Scientist: The target is a cyclic-phosphate processing Receiver domain-containing protein: MSYDMFLDDERLPPTNRPGKPERDWVIVRSYQQAVDYIEENGFPRFISFDHDLGEAKETGYDFAKWLISQDIDKMWMPEDFDFYVHSQNPIGKLNIEKAFESYFNYLEMQSEKL

The starting antibody Fv, numbered sequentially along its heavy (HC) and light (LC) chains, is: VH: QVQLQESGPGLVKPSETLSLTCTVSGGSVLTYDVRLGWIRQPPGKGLEWIGSINDYERATYNPSLKSRVTISVDTSKNQFSLKMNSMTAADTAVYYCARLERSTSGGGKEQVSRFIQYWGQGTLVTVSS VL: QSALTQPPSVSGAPGQRVAISCTGSSAISGGGNGVHWYQQLPRTAPKLLIYGNSNRASGVPDRFSGSQSGTSASLVITGLQPEDEADYFCQSYHERSRRAVFGTGTKVTVL

Modelled complex:
């Protein structure tokens, strides 16, 4: 069953945005909550990431790296998986975006060899 | 019923930037799980995918064009746009805006992959010195 | 992945049957039902004809049909009419790259 995930230690997803569609979010508050939910329910179709998760050790970037490492092993990421980074931390945002960009380029390179 | 209409200049000088706008009527420009795209067709030739943008406004581009293309959305005007830098004669084409949708096939749970439900009428852009 | 391969042209007399193939270098795919077809009349925008291999778009006559097997898809026009003279394009969608991949196009001529 596909679902959308919102990772943020404090905030709720914005609602009632003019001219923009709503999502039915699964909200997780920490790296460990996000990992636990995915291990139980499978890989989401869409994730909106925060980077800074309060006092927790792990960040949204750590979660992005974990997701990629799991897909390398299990190949379970939906082909239509997509994401957004709602974090206002510019370094964290760039790191998450670059991690997925690099991984998607790697996957596309493998597909072109076929 | 959704309708798409391109607007913009028909003539662009070499090295200049093309700017096209697609106005959406009969529906919202951003809709859950709908992509908005741009496609071009050089005269007498086939269709070339330029890029598309999702309902969270993240764009994906044809790798051969990526360095000079930007797709954006203006929800207040119910429009989306194409900007293409460094135009050359090879970029002369009819440009179409497009709305890509999915469908679930009847009787099953499988999704149909994305197809273009709605096309704009197209606008000819000529690149001439 | 490059364009999907179609014959450059096919022809038939009014009332006859024509078929257009669409093939890729690998299995044609897309969320379980992956090949779509467009009709492009001269100097007009393409129009959706068939989606998901075999589903006719609204208003499309039942003389148009589509199918898919293995790495190939087919559009068939029966009872060919003069107004069917047009270019026809197949299209698949690559989910991971978010890219529409078009066929090379086929000109249908009505004799």
């Amino acid at each position: 069953m596909s679902y959308d995930m919102f990772l943020d230690d404090e905030r709720l997803p914005p609602t009632n945005r003019p001219g923009k569609p709503e999502r039915d979010w699964v909200i997780v508050r920490s790296y460990q909550q996000a990992v636990d939910y995915i291990e139980e329910n499978g890989f989401p179709r869409f994730i909106s990431f925060d980077h800074d998760l309060g006092e927790a050790k792990e960040t949204g970037y750590d979660f992005a790296k974990w997701l990629i490492s799991q897909d390398i092993d299990k190949m379970w990421m939906p082909e239509d998986f997509d994401f957004y980074v709602h974090s206002q931390n510019p370094i964290g945002k760039l790191n998450i975006e670059k991690a997925f960009e690099s991984y998607f380029n790697y996957l596309e390179m493998q597909s072109e060899k076929l | 019923q959704v309708q798409l209409q391109e607007s913009g200049p028909g003539l662009v000088k070499p090295s200049e930037t093309l700017s096209l706008t697609c106005t959406v009527s009969g529906g919202s420009v951003l809709t859950y799980d709908v992509r908005l795209g741009w496609i071009r067709q050089p005269p007498g030739k086939g269709l070339e995918w330029i890029g598309s943008i999702n309902d969270y406004e993240r764009a994906t581009y044809n790798p051969s064009l990526k360095s000079r293309v930007t797709i954006s959305v203006d929800t207040s005007k119910n429009q989306f746009s194409l900007k293409m830098n460094s135009m050359t004669a090879a970029d002369t084409a009819v440009y179409y805006c497009a709305r890509l949708e999915r469908s679930t096939s009847g009787g099953g749970k499988e999704q149909v992959s994305r197809f273009i439900q709605y096309w704009g009428q197209g606008t000819l852009v000529t690149v001439s010195s | 992945q490059s364009a999907l391969t179609q014959p450059p042209s096919v022809s038939g007399a009014p009332g006859q049957r024509v078929a257009i193939s669409c093939t890729g270098s690998s299995a044609i795919s897309g969320g379980g039902n992956g090949v779509h077809w467009y009709q492009q009349l001269p100097r007009t925008a393409p129009k959706l004809l068939i989606y998901g291999n075999s589903n006719r778009a609204s208003g499309v006559p039942d003389r148009f049909s589509g199918s898919q097997s293995g790495t190939s898809a087919s559009l068939v026009i029966t009872g060919l009419q003069p107004e069917d003279e047009a270019d026809y394009f197949c299209q698949s969608y690559h989910e991971r790259s978010r890219r529409a991949v078009f066929g090379t196009g086929t000109k249908v001529t009505v004799l």

Colleague: All structures and binding outcomes here are computed predictions, not measurements.

Scientist: Tell me whether HC Gln111→Arg with LC Arg98→Lys raises, lowers or preserves binding.

Colleague: The pair raises predicted binding, and both substitutions carry forward. LC Lys98 keeps the hydrogen bond to target Phe81's backbone and adds one to Asp80's, while a salt bridge with Asp82 becomes simple packing. HC Gln111 has no stable contact, and its replacement sits near the like-charged target Arg45. Neither substitution can be credited alone.

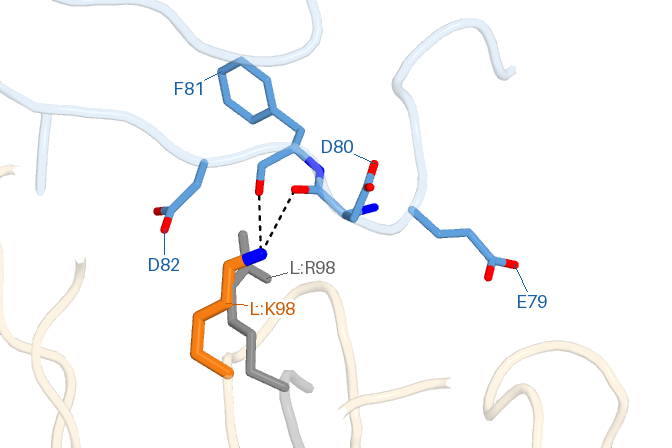
LC Arg98→Lys, with the old side chain gray, the new one orange, and target Asp80, Phe81 and Asp82 blue. Here and below, any dashes link polar atoms that lie close in one sampled model; the text follows the consensus of the predictions, so the two can differ.

Scientist: What would you expect HC Tyr32→Ala with HC Arg35→Glu to do to binding?

Colleague: Probably weaken it greatly. HC Tyr32's packing against target Arg23 disappears, as does HC Arg35's salt bridge with target Asp82. Neither replacement finds a lasting partner, and either loss could contribute.

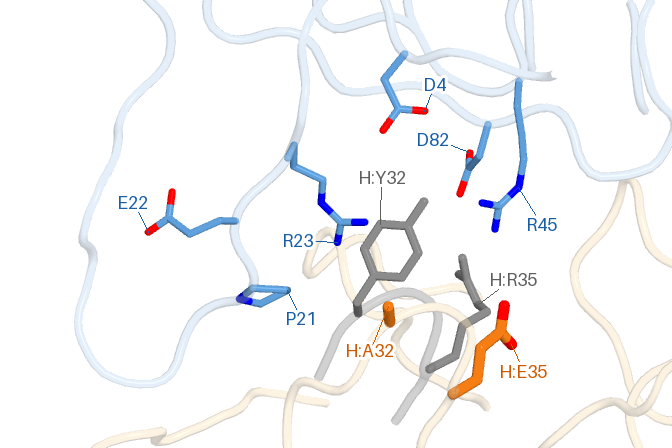
HC Tyr32→Ala and HC Arg35→Glu, with target Asp4, Arg23 and Asp82.

Scientist: Does the LC Arg96→Tyr mutant bind less or more avidly than the best design so far?

Colleague: Less avidly, by prediction. Like arginine, tyrosine lies against target Glu79, Phe104 and Leu107 and hydrogen-bonds to Met77's backbone, but it cannot form the salt bridge with Asp71. HC Arg102 also loses its bridge to target Asp80. Charge appears to matter here alongside packing.

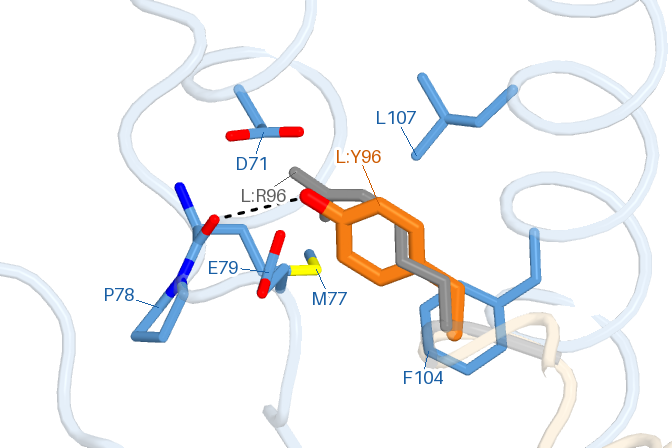
LC Arg96→Tyr, with target Asp71, Met77, Glu79, Phe104 and Leu107.

Scientist: Is binding lower or higher after HC Arg35→Lys with HC Tyr56→Phe?

Colleague: Lower, as modelled. HC Lys35 still pairs with target Asp82. HC Phe56 stays against target Trp25, Phe46 and Tyr84 but touches Arg23 instead of Arg17, and HC Arg58 comes off target Tyr84. These modest shifts don't reveal which substitution is responsible.

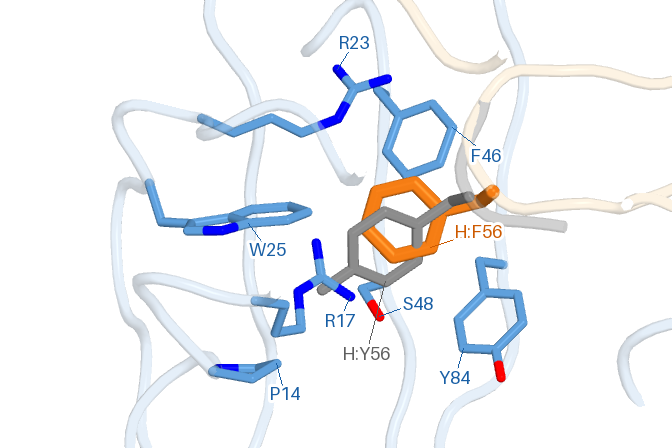
HC Tyr56→Phe, with target Arg17, Arg23, Trp25, Phe46 and Tyr84.

Scientist: Does HC Tyr32→Phe raise, lower or preserve binding?

Colleague: It lowers predicted binding. The ring still rests on target Arg23 and now meets Pro21 too, so the contacts don't explain the drop. The missing hydroxyl may matter, since this tyrosine hydrogen-bonds to target Asp4 in some other designs.

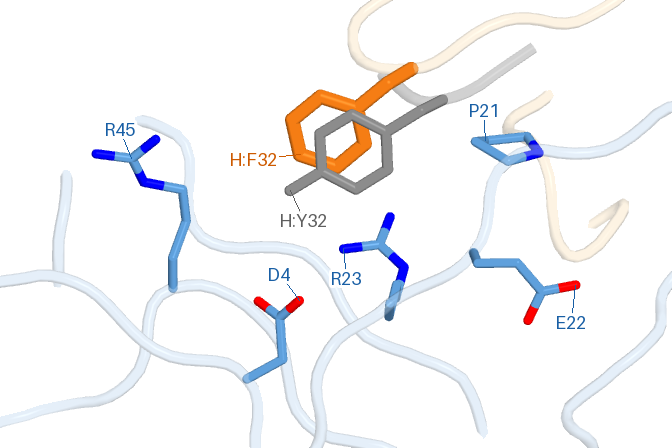
HC Tyr32→Phe, with target Asp4, Pro21 and Arg23.

Scientist: What do you expect from HC Asp55→Thr?

Colleague: I expect much weaker binding. Threonine keeps the contact with target Pro21 but lacks the charge for aspartate's salt bridge with Arg23. HC Asp33's bridge to target Arg45 goes too. This basic target loop seems to favor an acidic partner.

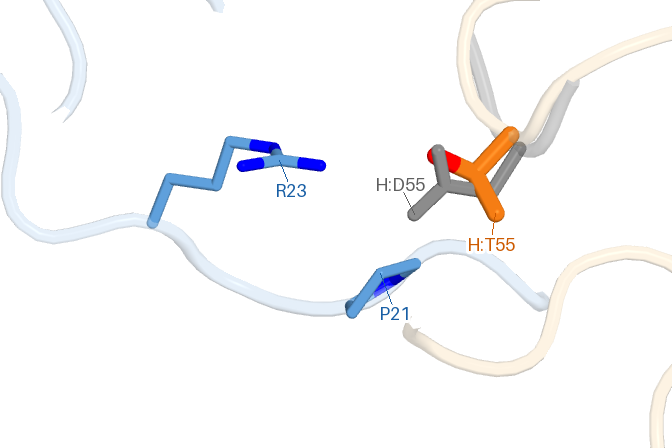
HC Asp55→Thr, with target Pro21 and Arg23.

Scientist: Would the LC His94→Tyr mutant bind less or more avidly than the best design so far?

Colleague: More avidly in the prediction, so it carries forward. Both rings lie against target Glu108, but the hydrogen bond moves from Glu108 to Glu112. Tyrosine's greater length probably lets it span that turn of the target helix.

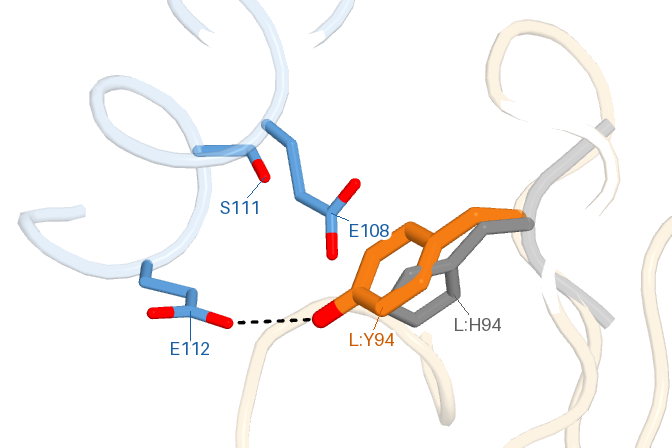
LC His94→Tyr, with target Glu108, Ser111 and Glu112.

Scientist: Is binding lower or higher after HC Leu30→Ser?

Colleague: Predicted binding is lower. Leucine only grazes target Gly19, Lys20 and Pro21. Serine settles against Gly19, but framework HC Thr75 loses its contact with target Lys20. Leucine's bulk may help seat this loop, though the contacts give little evidence.

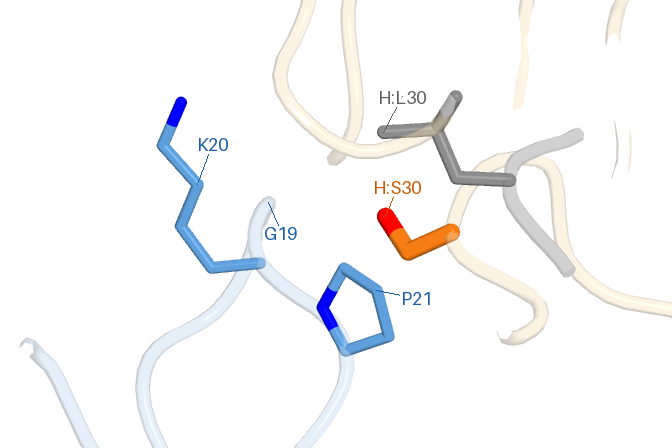
HC Leu30→Ser, with target Gly19, Lys20 and Pro21.

Scientist: Tell me whether HC Tyr32→His raises, lowers or preserves binding.

Colleague: It lowers computed binding. In the best design so far, tyrosine touches target Pro21 and Arg23 and hydrogen-bonds to Arg45. Histidine retains only Pro21, adding a bond to target Glu22's backbone, while LC Arg96 loses its bridge to target Asp71. Taken with the phenylalanine mutant, this suggests that both tyrosine's reach and its hydroxyl count.

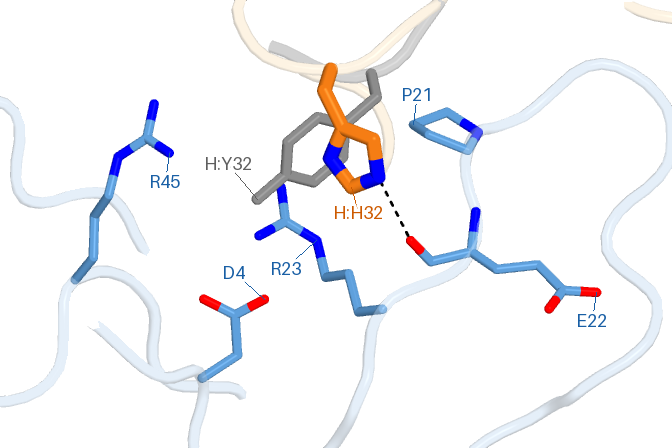
HC Tyr32→His, with target Pro21, Glu22, Arg23 and Arg45.

Scientist: What would you expect HC Asp33→Tyr to do to binding?

Colleague: It is predicted to strengthen it, and becomes part of the best design so far. Aspartate's salt bridge with target Arg45 gives way to packing against Arg45, Phe46 and Asp80, plus hydrogen bonds to the backbones of Arg45, Asp80 and Asp82. A neutral ring with a polar tip plausibly suits this patch of mixed charge better.

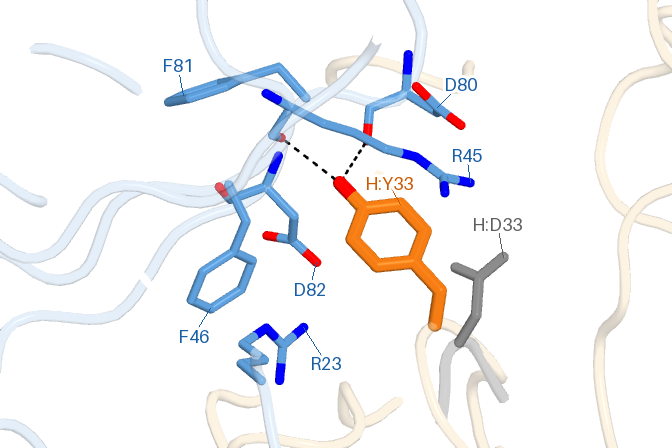
HC Asp33→Tyr, with target Arg45, Phe46, Asp80 and Asp82.

Scientist: Does the HC Glu57→Tyr mutant bind less or more avidly than that design?

Colleague: Far less avidly, as modelled. Glutamate forms a salt bridge with target Lys20, whereas tyrosine merely brushes Arg17. HC Tyr33 also loses part of its grip, including target Phe46. A ring here apparently cannot replace the charge pair.

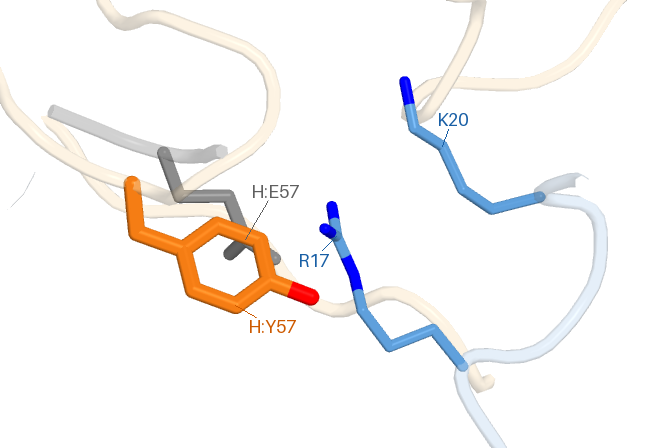
HC Glu57→Tyr, with target Arg17 and Lys20.

Scientist: Is binding lower or higher after HC Tyr56→Val?

Colleague: Lower, by prediction. Valine keeps target Phe46 and Tyr84 but loses Arg17 and Trp25, so it is probably too small to cover this largely aromatic patch. Nearby, HC Asn54 loses its hydrogen bond to target Phe83's backbone.

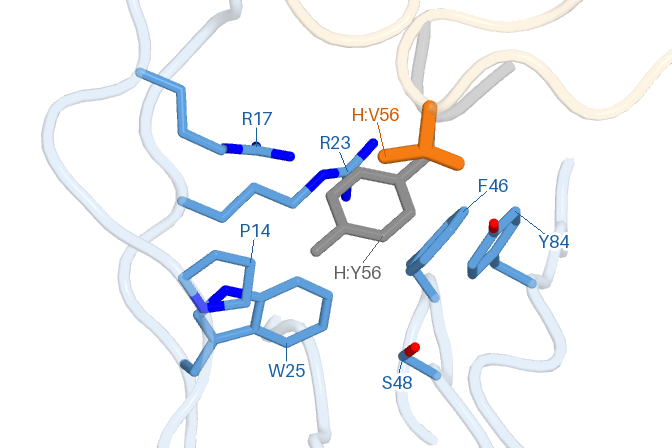
HC Tyr56→Val, with target Arg17, Trp25, Phe46 and Tyr84.

Scientist: And does HC Tyr56→Asp raise, lower or preserve binding?

Colleague: It lowers predicted binding sharply. The mutant cannot be placed reliably on the target, so its contacts are unknown. Presumably a small, charged side chain is costly to bury where tyrosine meets target Trp25, Phe46 and Tyr84.

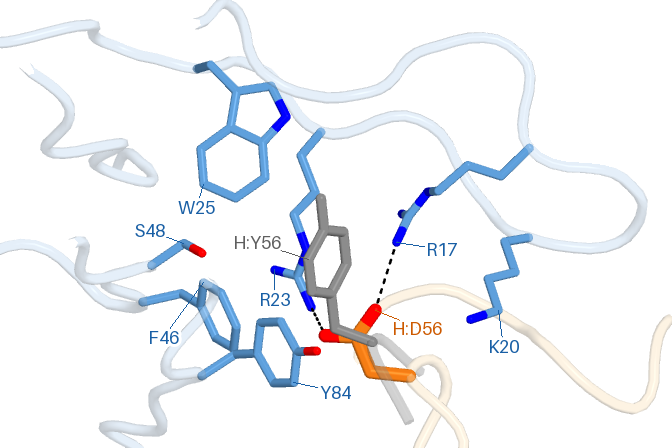
HC Tyr56→Asp, with target Arg17, Trp25, Phe46 and Tyr84.

Scientist: What should HC Arg58→Glu with LC Ser26→Thr do to binding strength?

Colleague: I expect them to weaken it greatly. HC Arg58 salt-bridges to target Asp82 and hydrogen-bonds to Phe83's backbone. Glutamate loses both interactions and sits near target Glu97, another acid. LC Thr26 exchanges serine's contact with target Glu112 for Ser111 and Leu114. The charge reversal is the likelier cause, but no mutant isolates it.

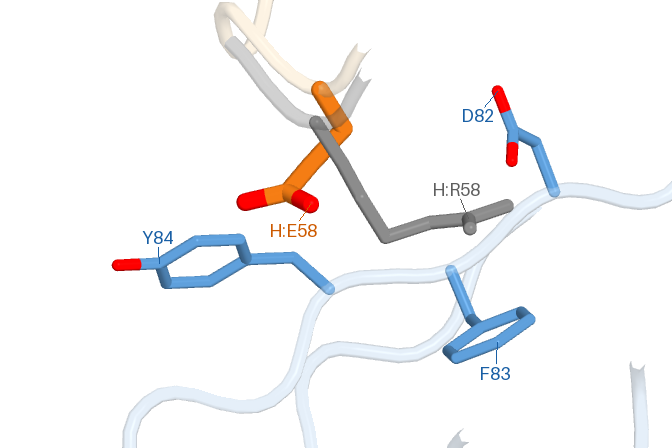
HC Arg58→Glu, with target Asp82, Phe83 and Tyr84.

Scientist: Does the HC Arg35→Ala mutant bind less or more avidly than the best design so far?

Colleague: Much less avidly in the prediction. The salt bridge with target Asp82 vanishes, and alanine makes no lasting contact. HC Tyr33 also lets go of target Phe46 and Arg45's backbone, suggesting that the arginine both supplies charge and steadies its own loop.

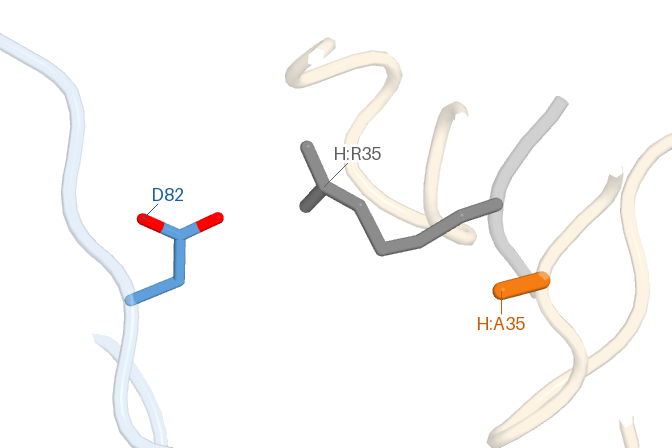
HC Arg35→Ala, with target Asp82.

Scientist: Which design is best overall?

Colleague: The one combining HC Asp33→Tyr, HC Gln111→Arg, LC His94→Tyr and LC Arg98→Lys. Its interface is confidently modelled, and its predicted binding is far better than the starting design's: VH: QVQLQESGPGLVKPSETLSLTCTVSGGSVLTYYVRLGWIRQPPGKGLEWIGSINDYERATYNPSLKSRVTISVDTSKNQFSLKMNSMTAADTAVYYCARLERSTSGGGKERVSRFIQYWGQGTLVTVSS VL: QSALTQPPSVSGAPGQRVAISCTGSSAISGGGNGVHWYQQLPRTAPKLLIYGNSNRASGVPDRFSGSQSGTSASLVITGLQPEDEADYFCQSYYERSKRAVFGTGTKVTVL

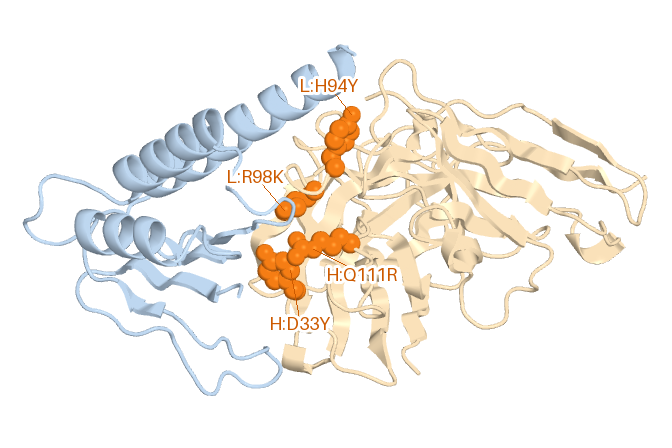
The final complex, with the target pale blue, the binder pale orange and side chains that differ from the start as orange spheres.

Scientist: What does this target want from a binder?

Colleague: The predictions favor matching charge patch by patch. Acidic HC Asp55 and HC Glu57 meet target Arg23 and Lys20. Basic HC Arg35 and HC Arg58 converge on target Asp82, while LC Arg96 reaches target Asp71.

They also favor tyrosine where packing and polar groups meet: HC Tyr32 by target Asp4 and Arg23, HC Tyr33 by target Arg45 and Phe46, HC Tyr56 across target Trp25, Phe46 and Tyr84, and LC Tyr94 along target Glu108 and Glu112. They disfavor neutralizing or reversing those paired charges, shrinking HC Leu30, HC Tyr32 or HC Tyr56, and putting an acid on the aromatic patch.